# Editing a minibinder against a grass PRORP pentacotripeptide-repeat region

Target sequence: MEDAMAVKEAMAKKGISPNVRTYNCLITGFSRNGDWRSASGLLDEMKEKGIVADVVTYNVLIEALCCKGEVRKAVKLLDEMSKVGLVPNYLTYNTIIQGFCDKGNIKASYEIRTRMEKCRKRANVVMYNVLIKYFYRIGNVEEADDLLNEMLDKGLVPNGITYETIKKGMTEKGYVPDIR

Starting binder: MSEEKFYALLALLFIISNFKNKKRLIKFLEREKEEEEDEDIKELLNALIEIVKSQKSIKEAIEKAKEEINKFMKNN

Modelled complex:
Amino acid sequence: MEDAMAVKEAMAKKGISPNVRTYNCLITGFSRNGDWRSASGLLDEMKEKGIVADVVTYNVLIEALCCKGEVRKAVKLLDEMSKVGLVPNYLTYNTIIQGFCDKGNIKASYEIRTRMEKCRKRANVVMYNVLIKYFYRIGNVEEADDLLNEMLDKGLVPNGITYETIKKGMTEKGYVPDIR
Amino acid sequence: MSEEKFYALLALLFIISNFKNKKRLIKFLEREKEEEEDEDIKELLNALIEIVKSQKSIKEAIEKAKEEINKFMKNN
């Protein structure tokens, strides 16, 4: 982190103005170090300098809030994206869905999925992998199986992460599904 | 066989059994074959791909694929 601030200071010394990429790198660095107060302060600085935050800016902050367990605040940033005319992407929604799963709030995860689908972003393999992993983790293998069937019924093709998630869930829980 | 290999084959049986479309099942199997490091399992996946391609219905493809996996498990 101090190397990133040093780069920003060196840029200013040479008369080079920071751009959105500079701020995104700094925000990412502070967020990964758990210093999200500094990361949030950089967002405020961007606004004051007229540097327009983009989807990457918001996704970094949303990820940081979700990792900290403050998922309701991440939803507020999701709402702010819409107000400023930014379109959340699959990473935006899947990060928040993962955050609610990590908090054990599956109802809120499904509400975010519904919201994503209303914005014409169909649930994808990544979202299903997040949900399947959650249900294996809590021992609800029946729901994990139902989600796999739902994914396949929608024409999605499981990927290597899907397979590893299911294999790990079976190994760790000793689960042998009813194969028909 | 190792416990890890056993659960890998169970996961494969489970995933295959839920497919509704031959083309998508083949795509899944080909993707898994590309990433597989165990030569015995890679050979099994290759055999499964050929079995699924040879069947007209997804139901028959799954049944024969399950038989092949079960045979592999008994022989190893």
């Amino acid at each position: 982190m101090e190397d990133a601030m040093a780069v920003k200071e060196a840029m200013a010394k040479k008369g080079i103005s920071p751009n959105v990429r500079t701020y995104n790198c700094l925000i990412t660095g502070f967020s990964r170090n758990g210093d999200w107060r500094s990361a949030s302060g950089l967002l405020d600085e961007m606004k004051e300098k007229g540097i327009v935050a983009d989807v990457v800016t918001y996704n970094v902050l949303i990820e940081a809030l979700c990792c900290k367990g403050e998922v309701r605040k991440a939803v507020k940033l999701l709402d702010e994206m819409s107000k400023v005319g930014l379109v959340p992407n699959y990473l935006t929604y899947n990060t928040i869905i993962q955050g609610f799963c990590d908090k054990g709030n599956i109802k809120a995860s499904y509400e975010i999925r519904t919201r994503m689908e209303k914005c014409r972003k169909r649930a994808n393999v990544v979202m299903y992998n997040v949900l399947i992993k959650y249900f294996y983790r809590i021992g609800n293998v029946e729901e994990a199986d139902d989600l796999l069937n739902e994914m396949l019924d929608k024409g999605l093709v499981p990927n290597g992460i899907t397979y590893e998630t299911i294999k790990k869930g079976m190994t760790e829980k000793g689960y042998v599904p009813d194969i028909r | 066989m190792s416990e890890e290999k056993f659960y890998a084959l169970l996961a494969l049986l489970f995933i295959i059994s839920n497919f509704k479309n031959k083309k998508r099942l083949i795509k899944f199997l080909e993707r898994e074959k590309e990433e597989e490091e165990d030569e015995d399992i890679k050979e099994l996946l290759n055999a499964l791909i050929e079995i699924v391609k040879s069947q007209k219905s997804i139901k028959e493809a799954i049944e024969k694929a399950k038989e092949e996996i079960n045979k592999f498990m008994k022989n190893n």

The target was the pentacotripeptide-repeat region of a PRORP domain-containing protein from Poaceae, and the binder was a helical, 76-residue minibinder. All structures here were computed, so read every effect on binding as a prediction rather than a measurement.

The site lay near the target's C-terminus, from Asp145 onward; all lower residue numbers below belong to the binder. Binder helix 1 ran across a largely hydrophobic target surface that included Leu148, Tyr163, Ile166, Met170 and Ile179, with Asp145, Asn149 and Asp153 forming a polar edge. Helix 2 met the target loop around Pro158. The starting binder served as the first lead.

## Phe28 to Tyr and Arg31 to Gln

The Phe28 to Tyr and Arg31 to Gln edits left predicted affinity about the same, and neither was kept. In helix 2, Tyr28 rested against target Pro158 as phenylalanine had. Gln31 preserved arginine's hydrogen bond to the Pro158 backbone but gave up its contact with Asn159, suggesting that this contact was dispensable.

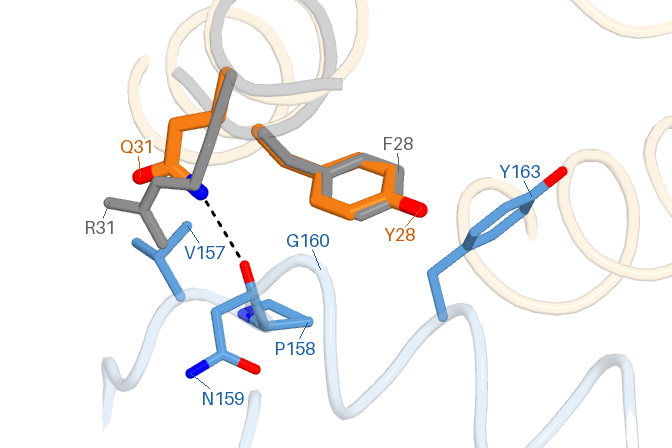
Arg31 to Gln and Phe28 to Tyr near target Pro158 and Asn159, with old side chains in gray, new ones in orange and target residues in blue. Each close-up shows one of several predicted models, with close polar atoms joined by dashes; only those that persist from model to model count as bonds in the text.

## Ala8 to Lys and Leu12 to Met

Ala8 to Lys with Leu12 to Met, versus the current lead: the predicted advantage went to the lead. In helix 1, Ala8 had sat against target Lys167 while its backbone hydrogen-bonded to Tyr163, which Leu12 only grazed. The variant could not be placed reliably. A lysine beside Lys167 might have brought both crowding and charge repulsion.

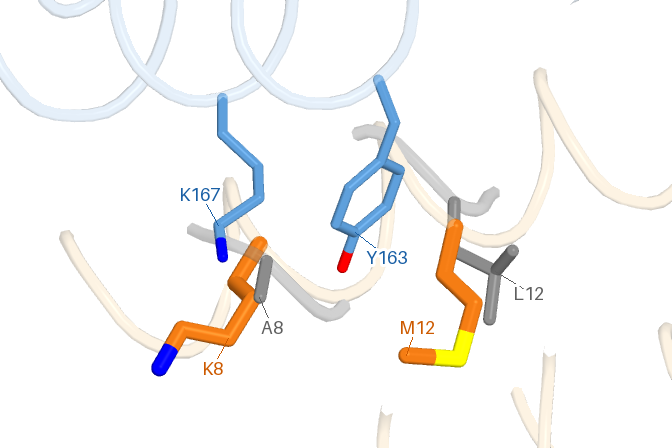
Ala8 to Lys and Leu12 to Met beside target Tyr163 and Lys167.

## Ala11 to Phe and Lys66 to Asp

Engineered into the current lead, Ala11 to Phe and Lys66 to Asp loosened modelled binding. Ala11 in helix 1 had nestled against target Tyr163 and Lys167, while Lys66 in helix 4 just brushed Ile179 and Arg180. No dependable complex emerged. The phenyl ring may have been too large, though the charge reversal could also have contributed.

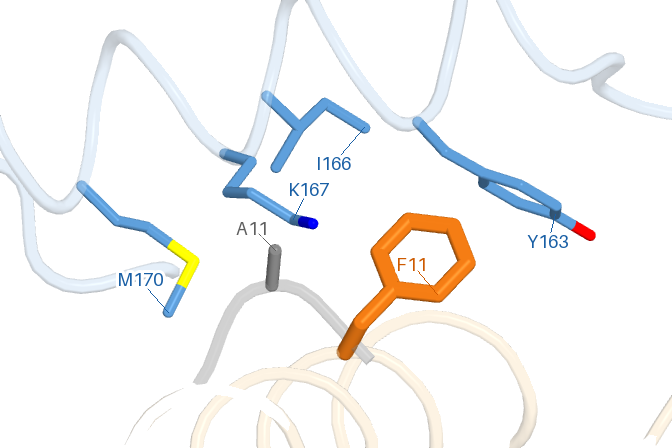
Ala11 to Phe among target Tyr163, Ile166, Lys167 and Met170.

## Ala8 to Ser and Phe19 to Gln

Relative to the current lead, Ala8 to Ser with Phe19 to Gln was predicted to disfavor complex formation. Phe19, in the loop after helix 1, had covered target Leu152 and Pro158. The new binding geometry was uncertain, but a polar amide would probably suit that patch poorly, and serine added polarity at the close approach to Tyr163.

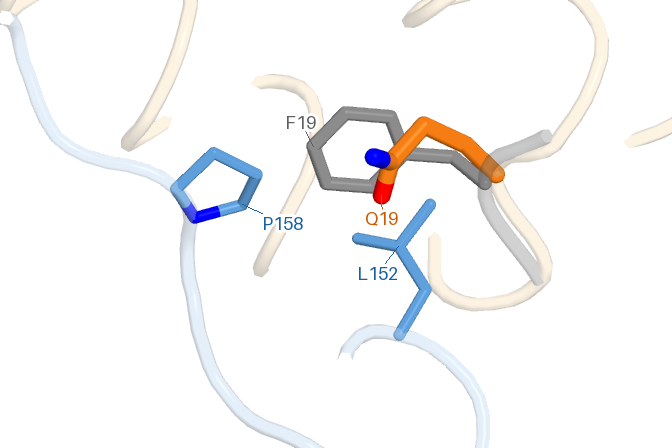
Phe19 to Gln near target Leu152 and Pro158, with the variant laid onto the earlier pose.

## Tyr7 to Phe and Leu13 to Pro

The sequence containing Tyr7 to Phe and Leu13 to Pro was predicted to bind more loosely. Tyr7 had leaned on target Met170 and Thr171, and Leu13 on Ile179; the variant found no convincing placement. Proline, which lacks a backbone amide hydrogen, could have disrupted helix 1, although the loss of tyrosine's hydroxyl was not tested separately.

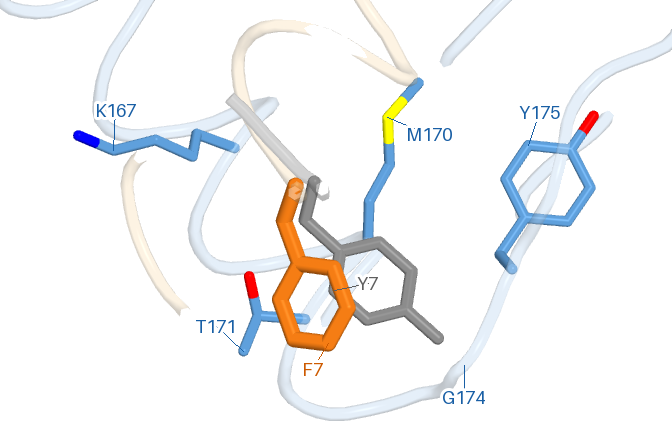
Tyr7 to Phe near target Met170, Thr171 and Gly174, with the variant overlaid on the earlier pose.

## Ala8 to Gln and Ile15 to Asn

The Ala8 to Gln and Ile15 to Asn edits compromised predicted affinity. Ile15 in helix 1 had made hydrophobic contact with target Tyr163 and Ile166. With no trustworthy model of the new complex, the likely explanations were that asparagine removed nonpolar surface or that glutamine outgrew the space beside Lys167.

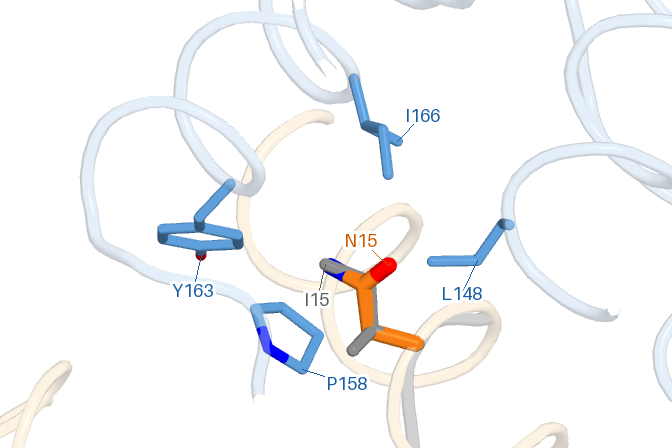
Ile15 to Asn near target Tyr163 and Ile166, with the variant superimposed on the earlier pose.

## Tyr7 to Arg and Phe28 to Trp

Tyr7 to Arg with Phe28 to Trp, set against the current lead: computed binding favored the lead. The variant's contacts could not be assigned with confidence. Arginine replaced the ring on target Met170 and Thr171 with a flexible, charged chain, while tryptophan needed more room beside Pro158. Either could have spoiled the fit.

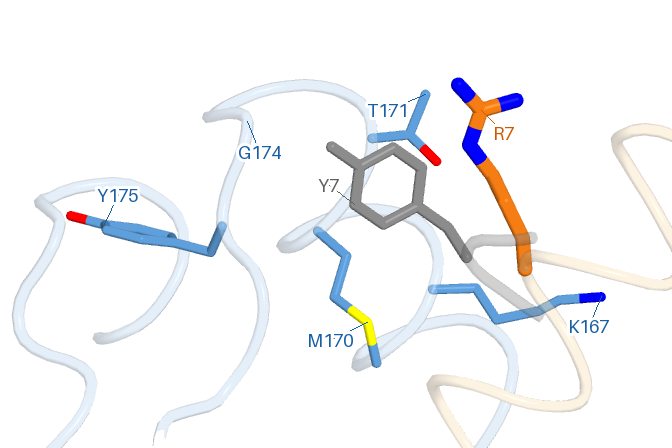
Tyr7 to Arg beside target Lys167, Met170 and Thr171.

## Asn18 to Lys and Asn46 to Gln

Introduced into the current lead, Asn18 to Lys and Asn46 to Gln tightened predicted binding, and this variant became the lead. Asn18, at the end of helix 1, had hydrogen-bonded to target Asn149. Lys18 instead formed a salt bridge with Asp145 and lay against Asn149 and Leu152. A long hydrocarbon stem with a positive tip plausibly suited this acidic edge. Position 46 in helix 3 had no persistent target contact before or after, making lysine the likelier contributor, though it was not tested alone.

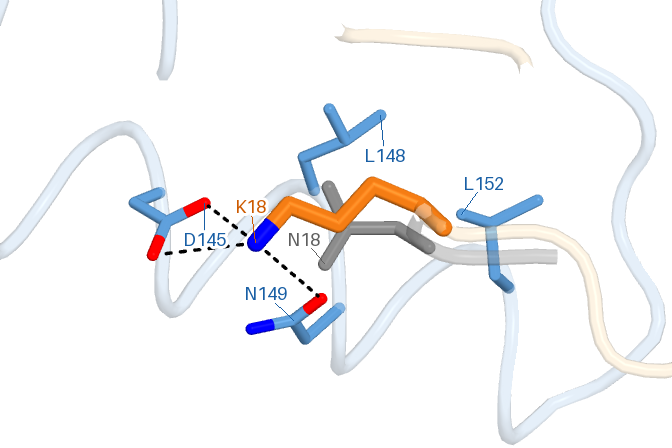
Asn18 to Lys among target Asp145, Leu148, Asn149 and Leu152.

## Ala8 to Leu and Arg31 to Ser

Compared with the current lead, Ala8 to Leu with Arg31 to Ser strongly disfavored modelled complex formation. In the lead, Ala8's backbone hydrogen-bonded to target Tyr163 and Arg31 touched Asn159. The variant had no well-defined binding mode. Charged, polar and now hydrophobic replacements for Ala8 had all accompanied losses, suggesting a size limit, although each came with another edit.

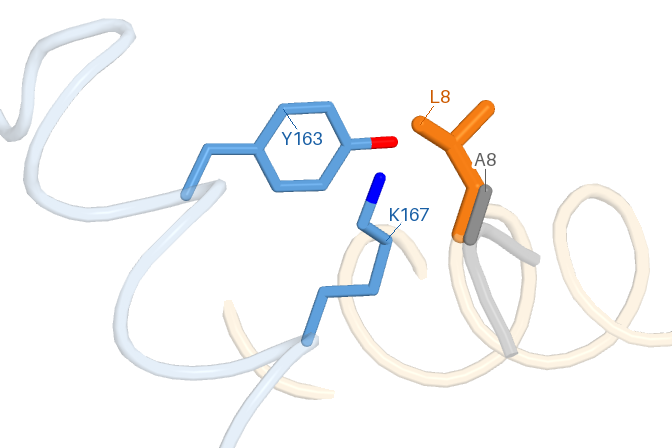
Ala8 to Leu next to target Tyr163 and Lys167.

## Ala11 to Tyr and Lys18 to Trp

The sequence carrying Ala11 to Tyr and Lys18 to Trp was expected to bind far more loosely. Its position on the target remained unresolved. Tyrosine put a large ring where alanine had fitted against target Tyr163, Lys167 and Met170, and tryptophan could not replace the salt bridge to Asp145. Crowding and lost charge pairing may both have mattered.

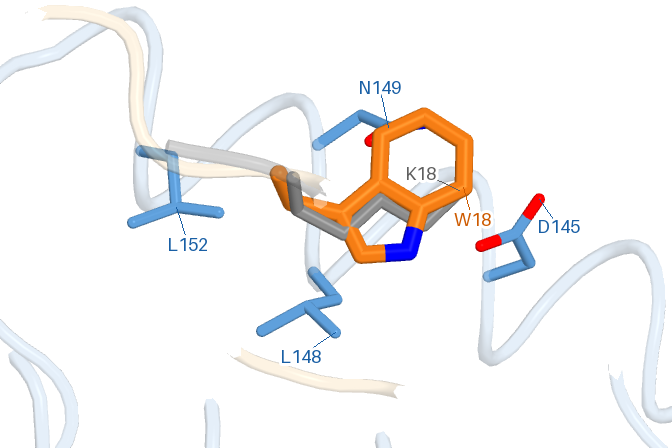
Lys18 to Trp near target Asp145, Asn149 and Leu152, with the variant laid onto the earlier pose.

## Arg31 to Glu and Leu45 to Lys

The Arg31 to Glu and Leu45 to Lys edits boosted predicted affinity, and both were carried forward. Glu31 lost arginine's contact with target Asn159 and made no lasting replacement, while position 45 in helix 3 had no consistent target contact in either form. The contacts did not explain this gain.

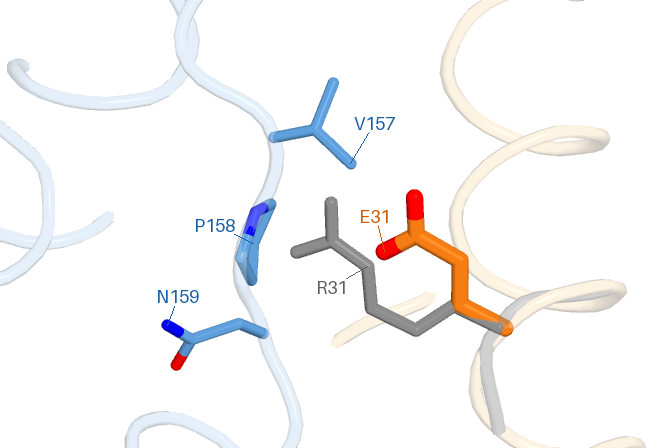
Arg31 to Glu near target Val157, Pro158 and Asn159.

## Ala11 to Arg and Phe28 to Leu

Ala11 to Arg with Phe28 to Leu, versus the current lead: a large predicted advantage to the lead. No reliable arrangement of the complex was found. Arginine would have brought bulk and positive charge to alanine's spot against target Tyr163 and Lys167. Leucine also removed the ring on Pro158, and aromatic faces often pair well with proline.

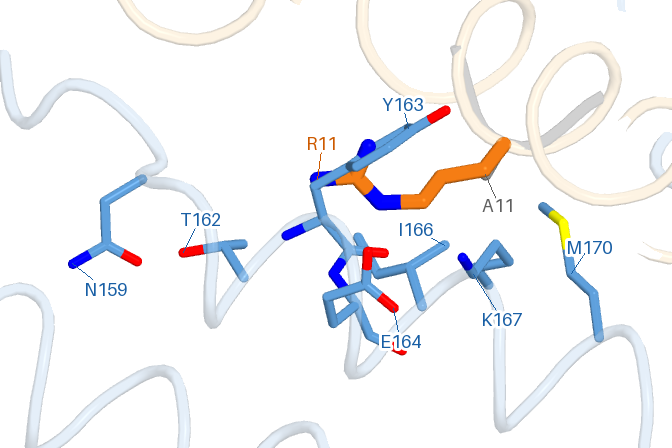
Ala11 to Arg near target Tyr163, Ile166 and Lys167, with the variant overlaid on the earlier pose.

## Phe14 to Gln and Phe19 to Met

Built into the current lead, Phe14 to Gln and Phe19 to Met tightened computed binding, and both were kept. Phe14 in helix 1 had contacted target Asp145, Leu148, Met170, Pro177 and Ile179. Gln14 still met Met170 and Pro177 but now hydrogen-bonded to Asp145, so an amide may have suited this partly polar spot better than a ring. Met19 maintained the hydrophobic contact with Leu152 and Pro158.

Elsewhere, Phe6 picked up target Val176, Tyr7 reached Gly174 and Ala11 reached Ile166, while Leu10 lost Met170 and Lys18 lost Leu152. Helix 1 appeared to have resettled, and neither edit could be credited alone.

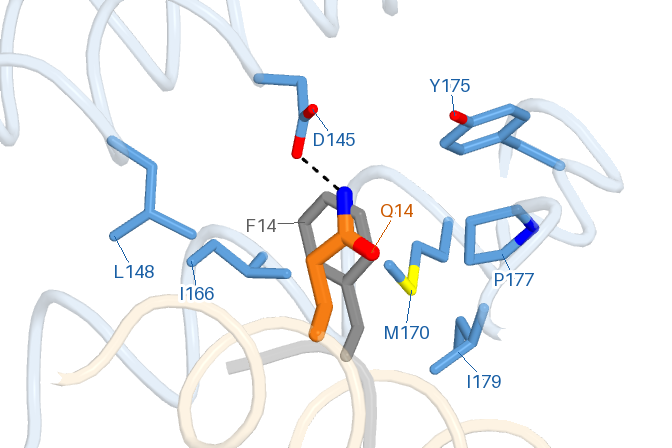
Phe14 to Gln among target Asp145, Leu148, Met170 and Pro177.

## Ala11 to Ser and Gln14 to Arg

Relative to the current lead, Ala11 to Ser with Gln14 to Arg was predicted to make complex formation much less favorable. The binder adopted a different pose. Ser11 no longer held alanine's contacts with target Tyr163, Ile166 and Lys167. Arg14 traded glutamine's partners for a salt bridge with Asp153 and packing against Leu152 and Ile179. The new ion pair apparently could not make up for the lost fit.

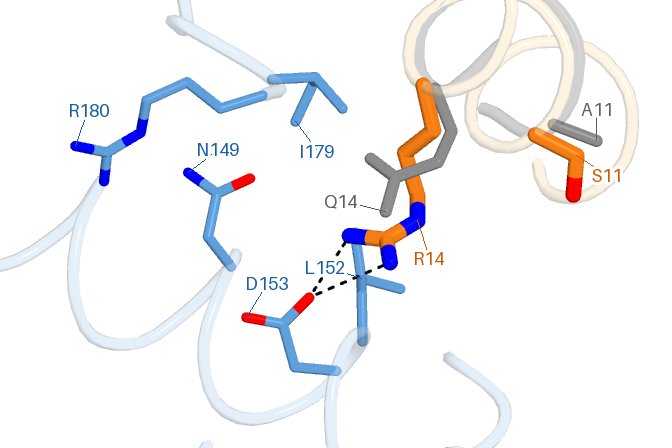
Gln14 to Arg and Ala11 to Ser with target Leu152, Asp153 and Ile179, the old binder laid onto the new pose.

## Glu32 to Gln and Glu35 to Lys

The sequence containing Glu32 to Gln and Glu35 to Lys bound about as tightly in the predictions, so the current lead stayed. In helix 2, Gln32 remained against target Tyr163 but lost glutamate's hydrogen bond to the Gly160 backbone. Lys35 only skimmed Gly160, where Glu35 had made no stable contact. Neither negative charge seemed essential.

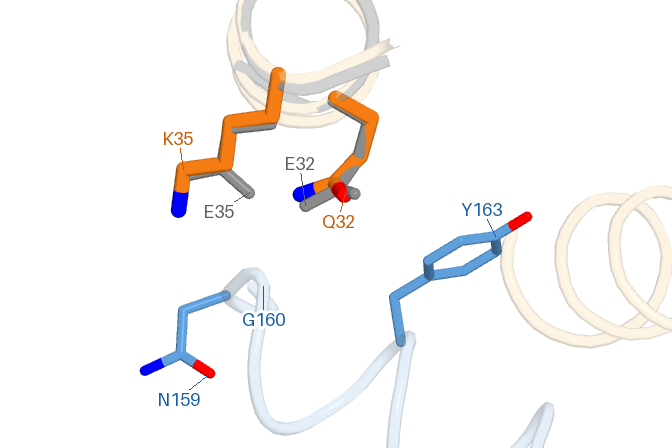
Glu32 to Gln and Glu35 to Lys near target Asn159, Gly160 and Tyr163.

## Leu13 to Val and Lys18 to Asn

The Leu13 to Val and Lys18 to Asn edits severely compromised predicted affinity. Val13 still touched target Ile179. Asn18 regained its hydrogen bond to Asn149 but lacked lysine's salt bridge to Asp145 and contact with Leu148. This supported a preference for lysine at position 18, although valine, a poorer helix former than leucine, could have added to the loss.

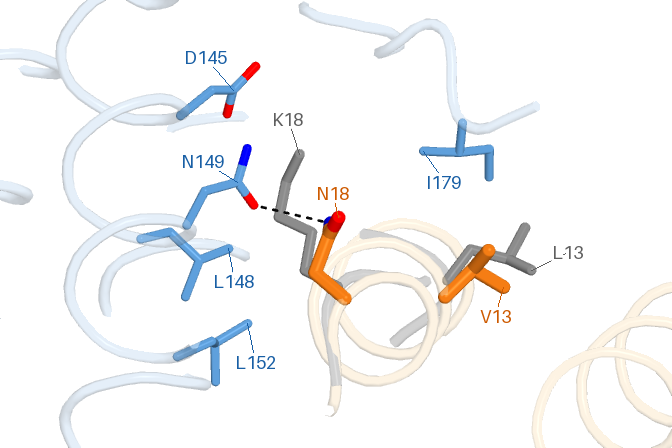
Lys18 to Asn and Leu13 to Val with target Asp145, Asn149 and Ile179.

## Leu10 to Tyr and Gln14 to His

Leu10 to Tyr with Gln14 to His, versus the current lead: roughly a tie in predicted binding, and the lead was retained. In helix 1, Tyr10 kept leucine's contact with target Val176, extended to Pro177, Ile179 and Arg180, and hydrogen-bonded to the Pro177 backbone. His14 preserved glutamine's contacts, including the Asp145 hydrogen bond, and added Ile179.

Meanwhile, Tyr7 shifted from target Gly174 to Val176, and Lys18 exchanged its salt bridge for a hydrogen bond to Asn149. Gains and losses may have cancelled.

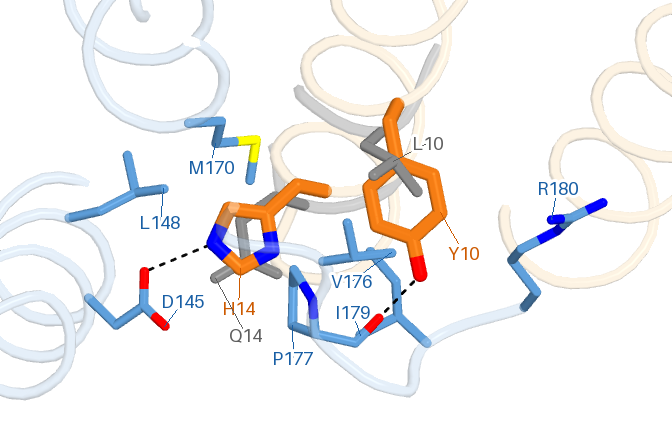
Gln14 to His and Leu10 to Tyr among target Asp145, Val176, Pro177 and Ile179.

## The final design and what this target wants

The best design overall carried Phe14 to Gln, Asn18 to Lys, Phe19 to Met, Arg31 to Glu, Leu45 to Lys and Asn46 to Gln. It was predicted to bind far better than the starting binder, with a confidently modelled interface.

Final binder: MSEEKFYALLALLQIISKMKNKKRLIKFLEEEKEEEEDEDIKELKQALIEIVKSQKSIKEAIEKAKEEINKFMKNN

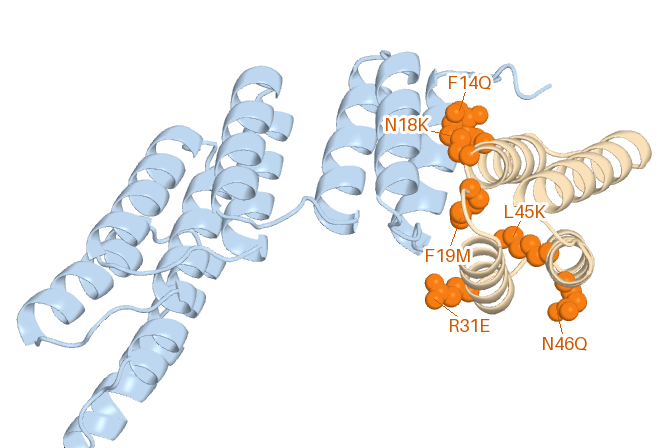
The final complex, with the target in pale blue, the binder in pale orange and side chains that differ from the start as orange spheres.

The predictions favored an interface carried by helix 1, with alanine at positions 8 and 11 close against the target helix bearing Tyr163. Around them, the best design kept hydrophobic or aromatic side chains: Tyr7 on target Met170, Leu10 on Val176, Leu13 on Ile179, Ile15 on Tyr163 and Ile166, and Met19 and Phe28 on Pro158. At the acidic edge, the models favored a neutral hydrogen-bonding residue at position 14 and lysine at 18, both facing target Asp145. Lys20 paired with target Asp153 and Arg24 hydrogen-bonded to the Gly155 backbone, though neither was varied. Positions 31, 32 and 35 appeared more tolerant.

Because edits came in pairs, the warnings for individual positions remain inferences. The predictions argued against enlarging Ala8 or Ala11, putting proline in helix 1, making positions 15 or 19 polar, or giving up Lys18.